User: The target is the chromate resistance protein from an Acidobacteriota bacterium, and this sequence may be one domain of it. The site mixes arginines (Arg13, Arg20, Arg110) with acids (Asp53, Asp94, Asp109) and has greasy spots at Phe55, Ala93 and Ile113. A binder must match charges there without burying polar groups unpaired. The starting minibinder is mostly helical. What happens as its residues are changed?
Target sequence: MKKQYLNRSWVTRPRPGIDRVSSAWLIRRFIDPNAKFVFSDDPKRHPDAIPFDMFQAGGFGHRGEDCTFENLRKEFAIRDPKVATLAEIIHDADLADEKFGQGEGLGLDRVLIGWAQQGISDEELLRRGMELIDGLYHSSM
Starting binder: MSRRRRRRRERQVARLRELRREALRRASEGEIGEEEATEEVYEDFEELIEEIGDASELAEIMEGETSGQRDFIMLLLRARARRARRGQ

Folding the sequences together gives this model.
Amino acid sequence: MKKQYLNRSWVTRPRPGIDRVSSAWLIRRFIDPNAKFVFSDDPKRHPDAIPFDMFQAGGFGHRGEDCTFENLRKEFAIRDPKVATLAEIIHDADLADEKFGQGEGLGLDRVLIGWAQQGISDEELLRRGMELIDGLYHSSM
Amino acid sequence: MSRRRRRRRERQVARLRELRREALRRASEGEIGEEEATEEVYEDFEELIEEIGDASELAEIMEGETSGQRDFIMLLLRARARRARRGQ
Repeated sequence: MKKQYLNRSWVTRPRPGIDRVSSAWLIRRFIDPNAKFVFSDDPKRHPDAIPFDMFQAGGFGHRGEDCTFENLRKEFAIRDPKVATLAEIIHDADLADEKFGQGEGLGLDRVLIGWAQQGISDEELLRRGMELIDGLYHSSM
Repeated sequence: MSRRRRRRRERQVARLRELRREALRRASEGEIGEEEATEEVYEDFEELIEEIGDASELAEIMEGETSGQRDFIMLLLRARARRARRGQ
């Protein structure tokens, strides 16, 4: 466990979709249990927050062919096999390249799109989305 | 939709997805932010929008895309709108 990433704020863009919602779930469950999530278009407004999935320097994002969830999993050496399964699902739902042939994430992504279009706040969207990811995680025995 | 039109649509979808992958790769390699990454692929995006030509066709393409791809296209469309307002 890397202590520099404990009790931190983490920043991403407003209206999170499947990769950002799932990444936040991974952060809170396996990296920083006390993570606080901030939504901003400009990470410079939050210099003490760690950016994620913001096309950037200074944080965690896509790397090579990996989405942000995959990169976080590798960077923090998360070896849980259920998380490995989630990584495939989230990859296909975010990048739509059918690399892993996992389709269930596309449906969850559409739900997140619908909630955002209803005007659900970023905080509530994240809370609801994390419940979906947690349920998906536990669907593997 | 005709076989020829379907093939064109599929190529346009693939090119838009490739633009996102390119922007993400450049941002990762260059450690650059969102604004700079969108600038690096903007000319290719403009050429593709010109080829599509029709706002309703772009909307149909976006309807079939994931949230990540929709967000990316919207960032570029906002950049395009900003340039149009400045007369650039």

Reply: Each variant is compared with the best design so far, the template. Structures and effects alike are computed; no experiment has tested any of them. In the starting model, binder Arg20 pairs with target Asp94, Glu34 with Arg13, and Asp71 with Arg20 of the target. Leu24 and Ala27 lie against Phe55, and Ser67 bonds to Asp109.

User: Start with Thr66Phe + Leu75Tyr. What do the old residues do?

Reply: Thr66, in the loop before helix 4, rests on target Ala93, and its side chain hydrogen-bonds to the backbone of Asp94. Leu75, on helix 4, only grazes Phe55. The variant is predicted to impair binding badly, so the template stays. The model doesn't settle on a placement, so there are no new contacts to read. One likely reason is that phenylalanine is bulky and can't replace threonine's hydrogen bond.

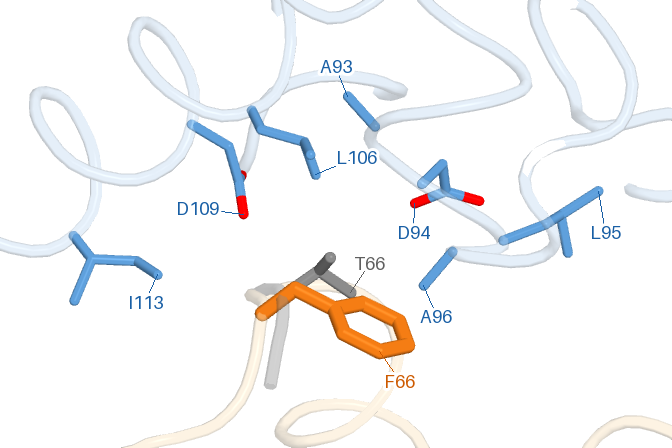
Thr66Phe in close-up, with the old side chain gray, the new one orange and target residues blue, including Ala93, Asp94 and Asp109. Only one of the repeated predictions is pictured each time, with dashes for its possible hydrogen bonds; the description keeps to bonds found in a majority of the models.

User: Next, Gly33Ile + Glu34Tyr, where helix 2 begins.

Reply: Gly33 lightly touches target Phe55. Glu34 forms a salt bridge with Arg13 and also lies against Phe55. The pair is expected to hurt binding, and the template is kept. Ile33 now rests on Gln56 and Ala57, but Tyr34 finds no lasting partner. The whole pose shifts, and Leu24 and Ala27 come away from Phe55. Tyrosine has no negative charge to offer Arg13, which may be part of the cost.

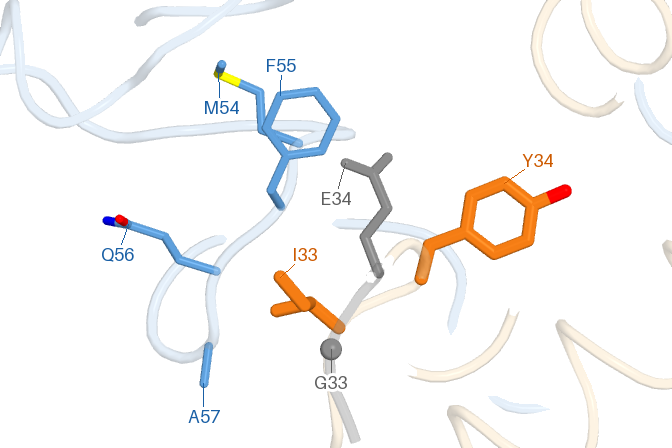
Gly33Ile and Glu34Tyr, with the old binder laid onto the new pose, near target Met54, Phe55, Gln56 and Ala57.

User: What about Thr66Asn + Gly68Arg? The second puts a long, positive side chain near several acids.

Reply: Thr66 has the contacts already described, and Gly68, on helix 4, just brushes Asp94. This variant is predicted to impair binding severely and is not carried forward. Yet Arg68 gains salt bridges with target Asp19, Asp53 and Asp94, while Asn66 bonds to the backbone of Ala93 instead of Asp94. Arg68 also sits close to Arg13, a like charge that may count against it, but the contacts don't really explain so large a loss.

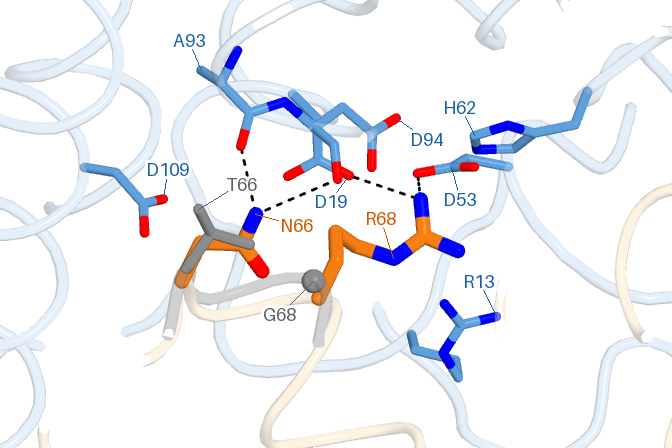
Thr66Asn and Gly68Arg beside target Arg13, Asp19, Asp53 and Asp94.

User: Then Arg17Trp + Phe72Lys, one on helix 1 and one on helix 4?

Reply: Arg17's side chain hydrogen-bonds to the backbone of target Ala96, and Phe72 makes slight contact with Phe55. Binding is expected to suffer greatly, so the template is unchanged. No reliable placement emerges for the variant. A plausible reason is that lysine brings a charge to a spot where an aromatic ring had been near Phe55, though the tryptophan could be equally to blame.

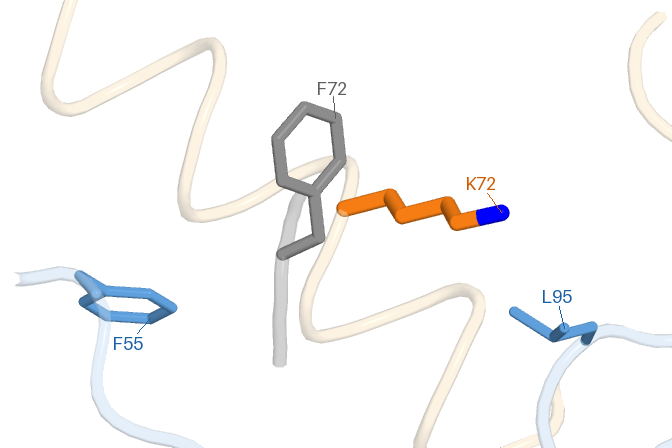
Phe72Lys in close-up, with target Phe55 and Leu95.

User: Consider Gln12Arg + Glu63Pro.

Reply: Gln12, on helix 1, has no lasting contact with the target. Glu63, at helix 3, hydrogen-bonds to Arg110 through its own backbone, not its side chain. The variant is predicted to impair binding, and the template holds. Pro63 keeps the backbone bond and Arg12 still touches nothing. The losses are elsewhere: Arg17 lets go of Ala96, and Thr66 no longer rests on Ala93. Those may explain the drop, but not which mutation causes it.

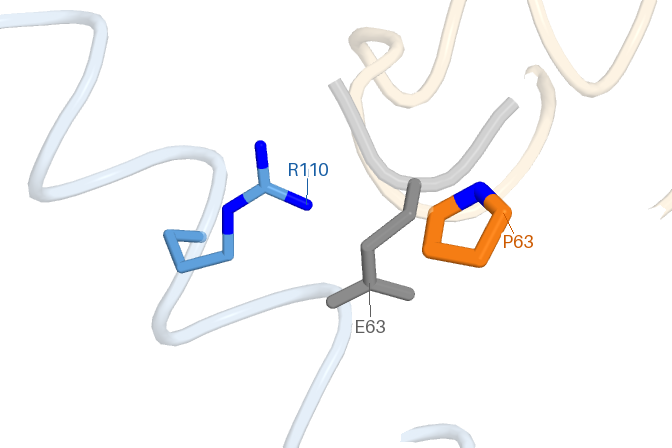
Glu63Pro next to target Arg110.

User: Glu63Ser + Ser67Leu trades a small polar group for a greasy one at 67. What was Ser67 doing?

Reply: Ser67, at the start of helix 4, bonds to target Asp109 through both backbone and side chain, and it touches Ile113. Glu63 again uses only its backbone. Together the mutations are expected to hurt. The template remains as it was. Leu67 finds greasy company in Leu112 and Ile113 and keeps the backbone bond, but a hydrocarbon can't replace the side-chain bond to Asp109, which may outweigh the gain. Asp71 also loses its salt bridge with the target's Arg20. Ser63 keeps the backbone bond to Arg110.

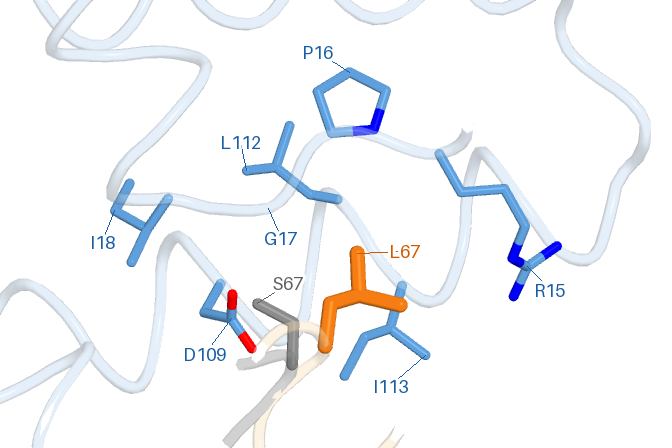
Ser67Leu among target Gly17, Asp109, Leu112 and Ile113.

User: Gly68Ser + Arg70Lys looks milder.

Reply: Gly68 grazes target Asp94, while Arg70, on helix 4, lies against Ile113 with its positive charge uncomfortably near Arg110. Predicted binding hardly changes, and without a gain the template is retained. Ser68 hydrogen-bonds to Asp19 and Asp94, but Thr66 loses its contact with Ala93. Lys70 is still positive beside Arg110, so that mismatch probably persists.

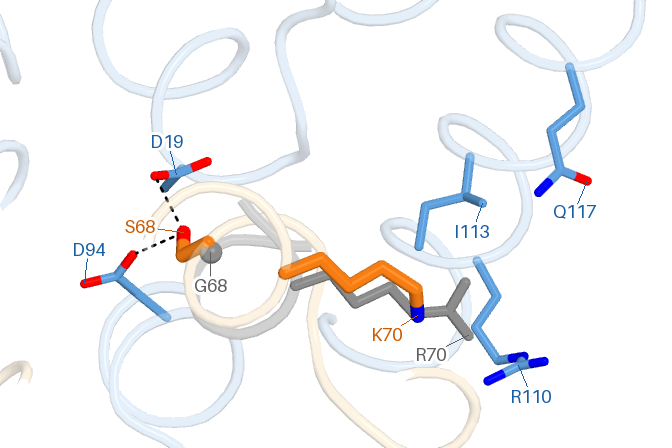
Arg70Lys and Gly68Ser near target Asp19, Asp94, Arg110 and Ile113.

User: Now Ala27Tyr + Thr66Lys. Could lysine profit from the nearby acids?

Reply: Ala27, on helix 1, sits snugly against target Phe55, and Thr66 bonds to the backbone of Asp94. The variant is predicted to be much the weaker binder, so it is dropped. The model gives no dependable pose. Tyrosine is far larger than alanine, and lysine is longer than threonine, so crowding at either place is a fair guess. Any attraction to the acids doesn't rescue the variant.

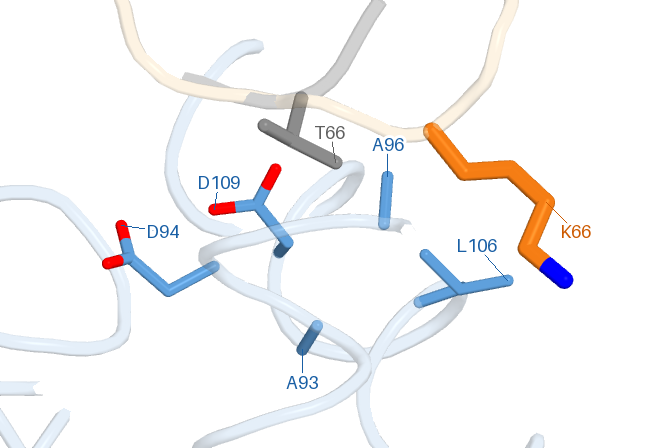
Thr66Lys, with the variant laid onto the earlier design's pose, near target Ala93, Asp94 and Asp109.

User: And Ala59Met + Thr66Ser?

Reply: Ala59, on helix 3, has no steady contact with the target. Thr66 is the loop residue bonded to Asp94's backbone. This variant is predicted to improve binding and becomes the new template. Ser66 keeps that hydrogen bond and now rests on Asp94 itself, perhaps because serine is smaller while still carrying a hydroxyl. Met59 touches nothing on the target, so the contacts can't say how much it contributes.

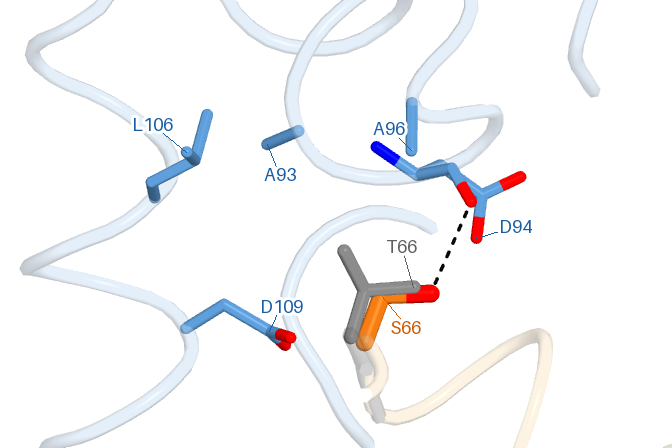
Thr66Ser close to target Ala93, Asp94, Ala96 and Asp109.

User: From that template, try Ser66Lys + Gly68Asn.

Reply: Ser66 holds the backbone of target Asp94, and Gly68 only skims the same residue. Binding is expected to drop sharply, so the template with Met59 and Ser66 stands. Again no trustworthy placement appears. Lysine is much bigger than serine and lacks its hydroxyl, a likely problem in this loop, although Asn68 can't be cleared of blame.

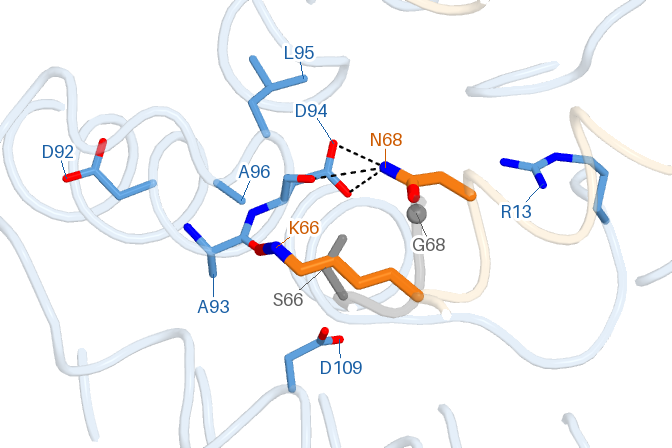
Ser66Lys and Gly68Asn near target Arg13, Ala93, Asp94 and Asp109.

User: Ser28Gly + Leu75Ala trims two side chains. What did they touch?

Reply: In this template, Ser28 at the end of helix 1 lies against target Arg63, and Leu75 against Arg13. The trimmed variant is predicted to impair binding and isn't adopted. Gly28 merely brushes His62, and Ala75 reaches nothing. Arg17 does settle on Ala96, but the smaller side chains probably give up more contact than that returns.

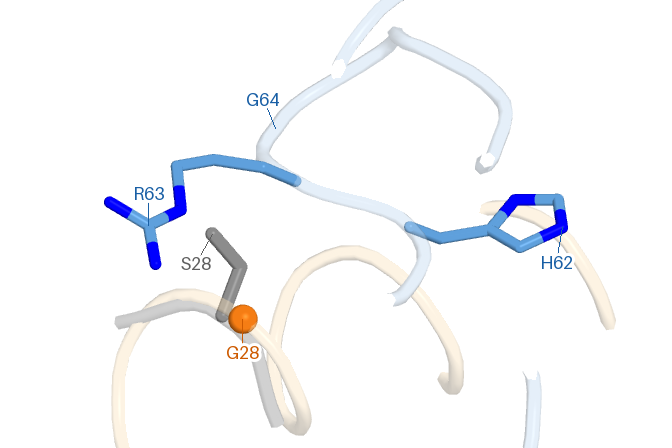
Ser28Gly beside target His62, Arg63 and Gly64.

User: Glu63Pro + Ser66Thr puts the original threonine back at 66. How does that do?

Reply: Here Glu63 just touches target Arg110, and Ser66 bonds to Asp94's backbone. The variant is expected to bind less well, leaving the template in place. Pro63 regains a backbone bond to Arg110, but Thr66 has only glancing contacts, with Ala93, Asp94 and Asp109 among others. Loss of the hydrogen bond to Asp94 is the likeliest reason, though proline's share is unknown.

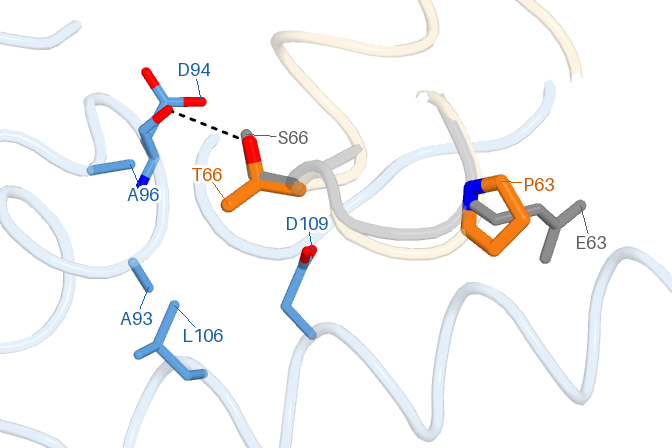
Ser66Thr and Glu63Pro near target Ala93, Asp94, Ala96 and Asp109.

User: Leu24Arg + Glu63Asp places a charge where a greasy residue was.

Reply: Leu24, on helix 1, packs against target Phe55 and His62, and Glu63 has its slight touch on Arg110. The prediction is close to a tie, so the template isn't replaced. Arg24 hydrogen-bonds to His62 and to the backbone of Gly64, Glu65 and Asp66, while Asp63 bonds to Arg110 through its backbone. Against that, Glu34 loses its salt bridge with Arg13 and ends up near Asp53, another negative charge. The gains and losses may roughly cancel.

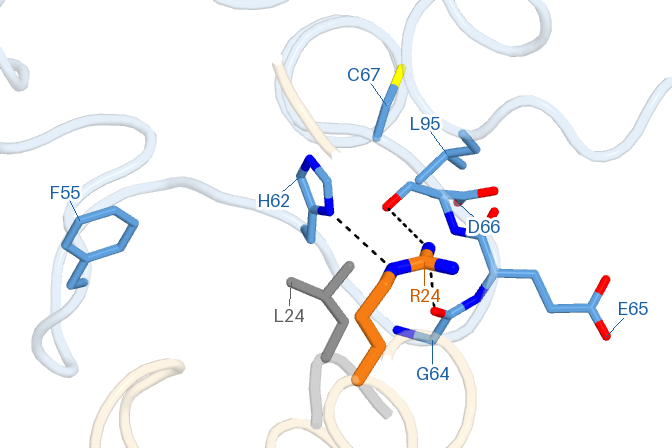
Leu24Arg among target Phe55, His62, Gly64, Glu65 and Asp66.

User: What follows from Arg20Tyr + Glu34Ala, which removes two charged side chains?

Reply: Binder Arg20 pairs with target Asp94 and bonds to its backbone too. Glu34 pairs with Arg13 and rests on Phe55. Removing both is predicted to weaken binding, and the template survives. Tyr20 moves onto Leu95, and Ala34 keeps contact with Phe55, including a backbone-to-backbone bond. Neither new side chain can form a salt bridge, so Asp94 and Arg13 each lose a charged partner, a probable cause.

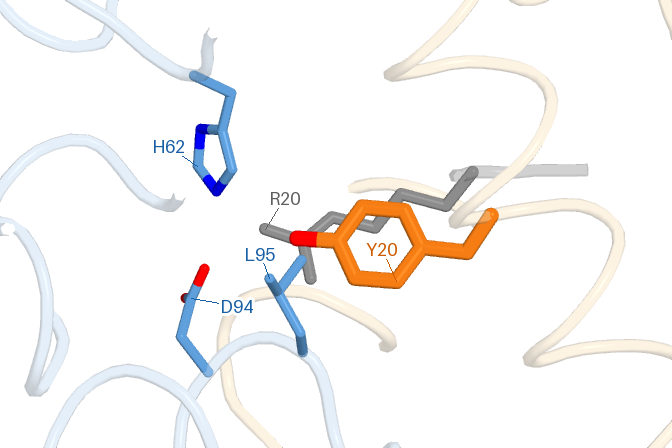
Arg20Tyr near target His62, Asp94 and Leu95.

User: Ser28Gly + Arg70Lys combines two mutations already seen with other partners.

Reply: Ser28 lies on target Arg63, and Arg70 touches Ile113 while crowding Arg110 with like charge. Together they are expected to damage binding heavily, and the template is kept. Gly28 loses its contact, and Lys70 remains a positive charge near Arg110. Ala37 gains a place on Phe55. Glycine's missing side chain may matter, but these contacts don't account for the size of the drop.

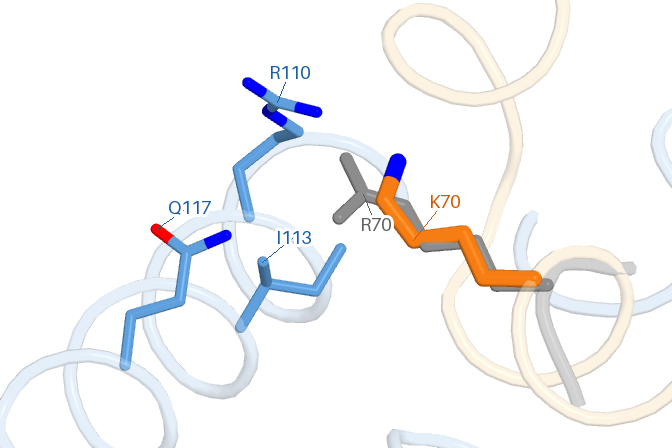
Arg70Lys with target Arg110, Ile113 and Gln117.

User: How about Glu31Ile + Asp71Asn?

Reply: Both old residues are acids facing arginines. Glu31, in the loop between helices 1 and 2, pairs with target Arg63, and Asp71, on helix 4, pairs with Arg13 and Arg20. The variant is predicted to be far worse, so the template is untouched. Ile31 leans on Ala57, and Asn71 barely meets Arg13. The loss of negative charge opposite those arginines is the likely reason, though the two mutations can't be separated.

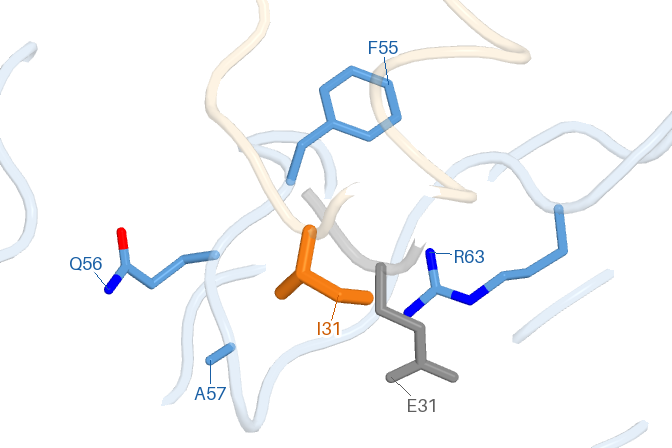
Glu31Ile near target Phe55, Gln56, Ala57 and Arg63.

User: Ile32His + Arg70Gln, then?

Reply: Ile32, in the same loop, scarcely touches target Phe55. Arg70 is the positive residue beside Arg110. The variant is predicted to improve binding, and it becomes the template. His32 only grazes Ala57, and Gln70 lightly touches Arg110 and Ile113. Elsewhere, binder Arg20 gains a hydrogen bond to His62, while Leu24 leaves Phe55 and Glu34 gives up Arg13. Taking a positive charge away from Arg110 probably helps, but histidine's part isn't isolated.

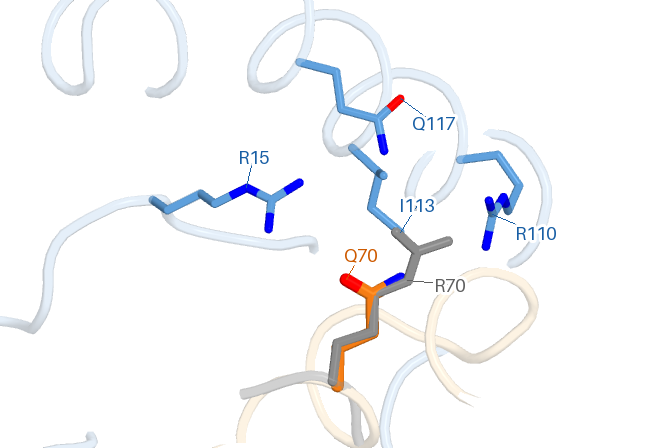
Arg70Gln near target Arg15, Arg110, Ile113 and Gln117.

User: Does reversing the loop mutation matter? Take His32Ile + Arg85Ala.

Reply: His32 has only its faint touch on target Ala57, and Arg85, far along helix 4, has no steady contact. The variant is expected to hurt binding, so His32 and Arg85 stay. Ile32 skims Phe55 and Gln56, and Ala85 touches nothing. Leu24 returns to Phe55, but Arg20 loses its bond to His62 and Arg17 its contact with Ala96. Those polar and packing losses may contribute. The result fits a preference for histidine, with the caveat that Arg85Ala came along.

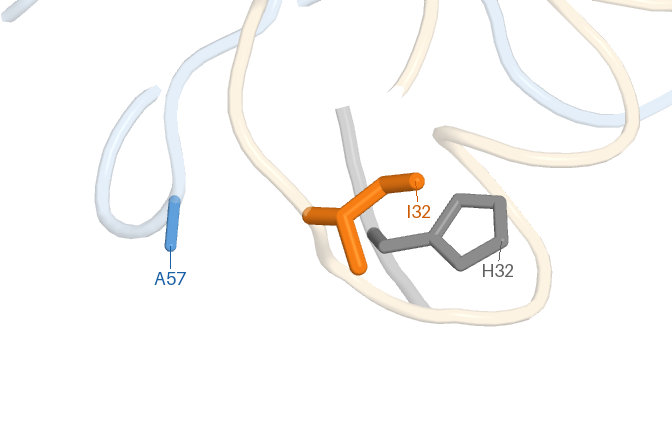
His32Ile beside target Ala57.

User: And Ser28Gln + Glu63Trp?

Reply: Ser28 now hydrogen-bonds through its side chain to the backbone of target Gly64, and Glu63 bonds to Arg110 through its backbone. The predicted effect is essentially neutral, so the template carries on. Gln28 packs against Gly64 without the hydrogen bond, and Trp63 keeps the backbone bond to Arg110. Because that bond doesn't use the side chain, even a large change at 63 may matter little.

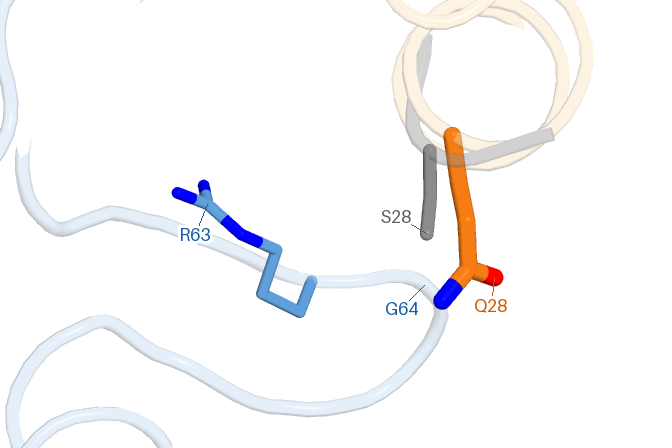
Ser28Gln near target Arg63 and Gly64.

User: Which design is the overall best?

Reply: It is the template carrying Ile32His + Ala59Met + Thr66Ser + Arg70Gln, predicted to bind much better than the starting design, with a confidently modelled interface.
Final binder: MSRRRRRRRERQVARLRELRREALRRASEGEHGEEEATEEVYEDFEELIEEIGDASELMEIMEGESSGQQDFIMLLLRARARRARRGQ

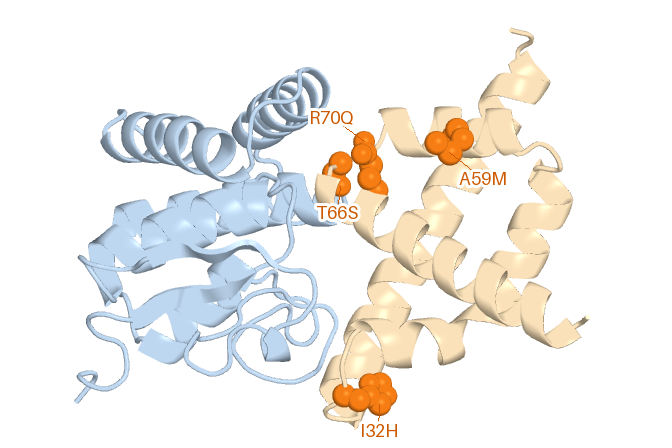
The whole final complex, with the target pale blue, the binder pale orange and the side chains that differ from the start shown as orange spheres.

User: What does this target want from a binder?

Reply: The predictions favor charge matching first. On helix 1, keep Arg20 for target Asp94. On helix 4, keep Asp71 for Arg13 and Arg20. The variants that removed these were predicted to be worse, though always with a second mutation.

At 66, they favor a small hydroxyl side chain that can bond to the backbone of Asp94, with serine ahead of threonine. Phenylalanine, asparagine and lysine there all came in variants predicted to be much worse. Next to it, Ser67 suits Asp109 better than leucine seems to. At 70, a neutral polar residue such as glutamine looks better beside Arg110 than another positive charge.

Some positions are more forgiving. Position 63 works through its backbone, so several side chains may do, although both variants with proline were predicted to be worse. Position 24 appears to accept leucine or arginine. At 28, serine or glutamine looks safer than glycine. Histidine at 32 is favored over isoleucine, for reasons the contacts don't make clear.

Avoid bulk at 27 against Phe55, and be wary of replacing Glu34: both variants that did so were predicted to be worse, even though its salt bridge with Arg13 is absent from the final model. Be careful too with large or polar replacements at Gly68, where only serine came through without a predicted loss. Most mutations were tested in pairs, so these are leanings to test one at a time, not rules.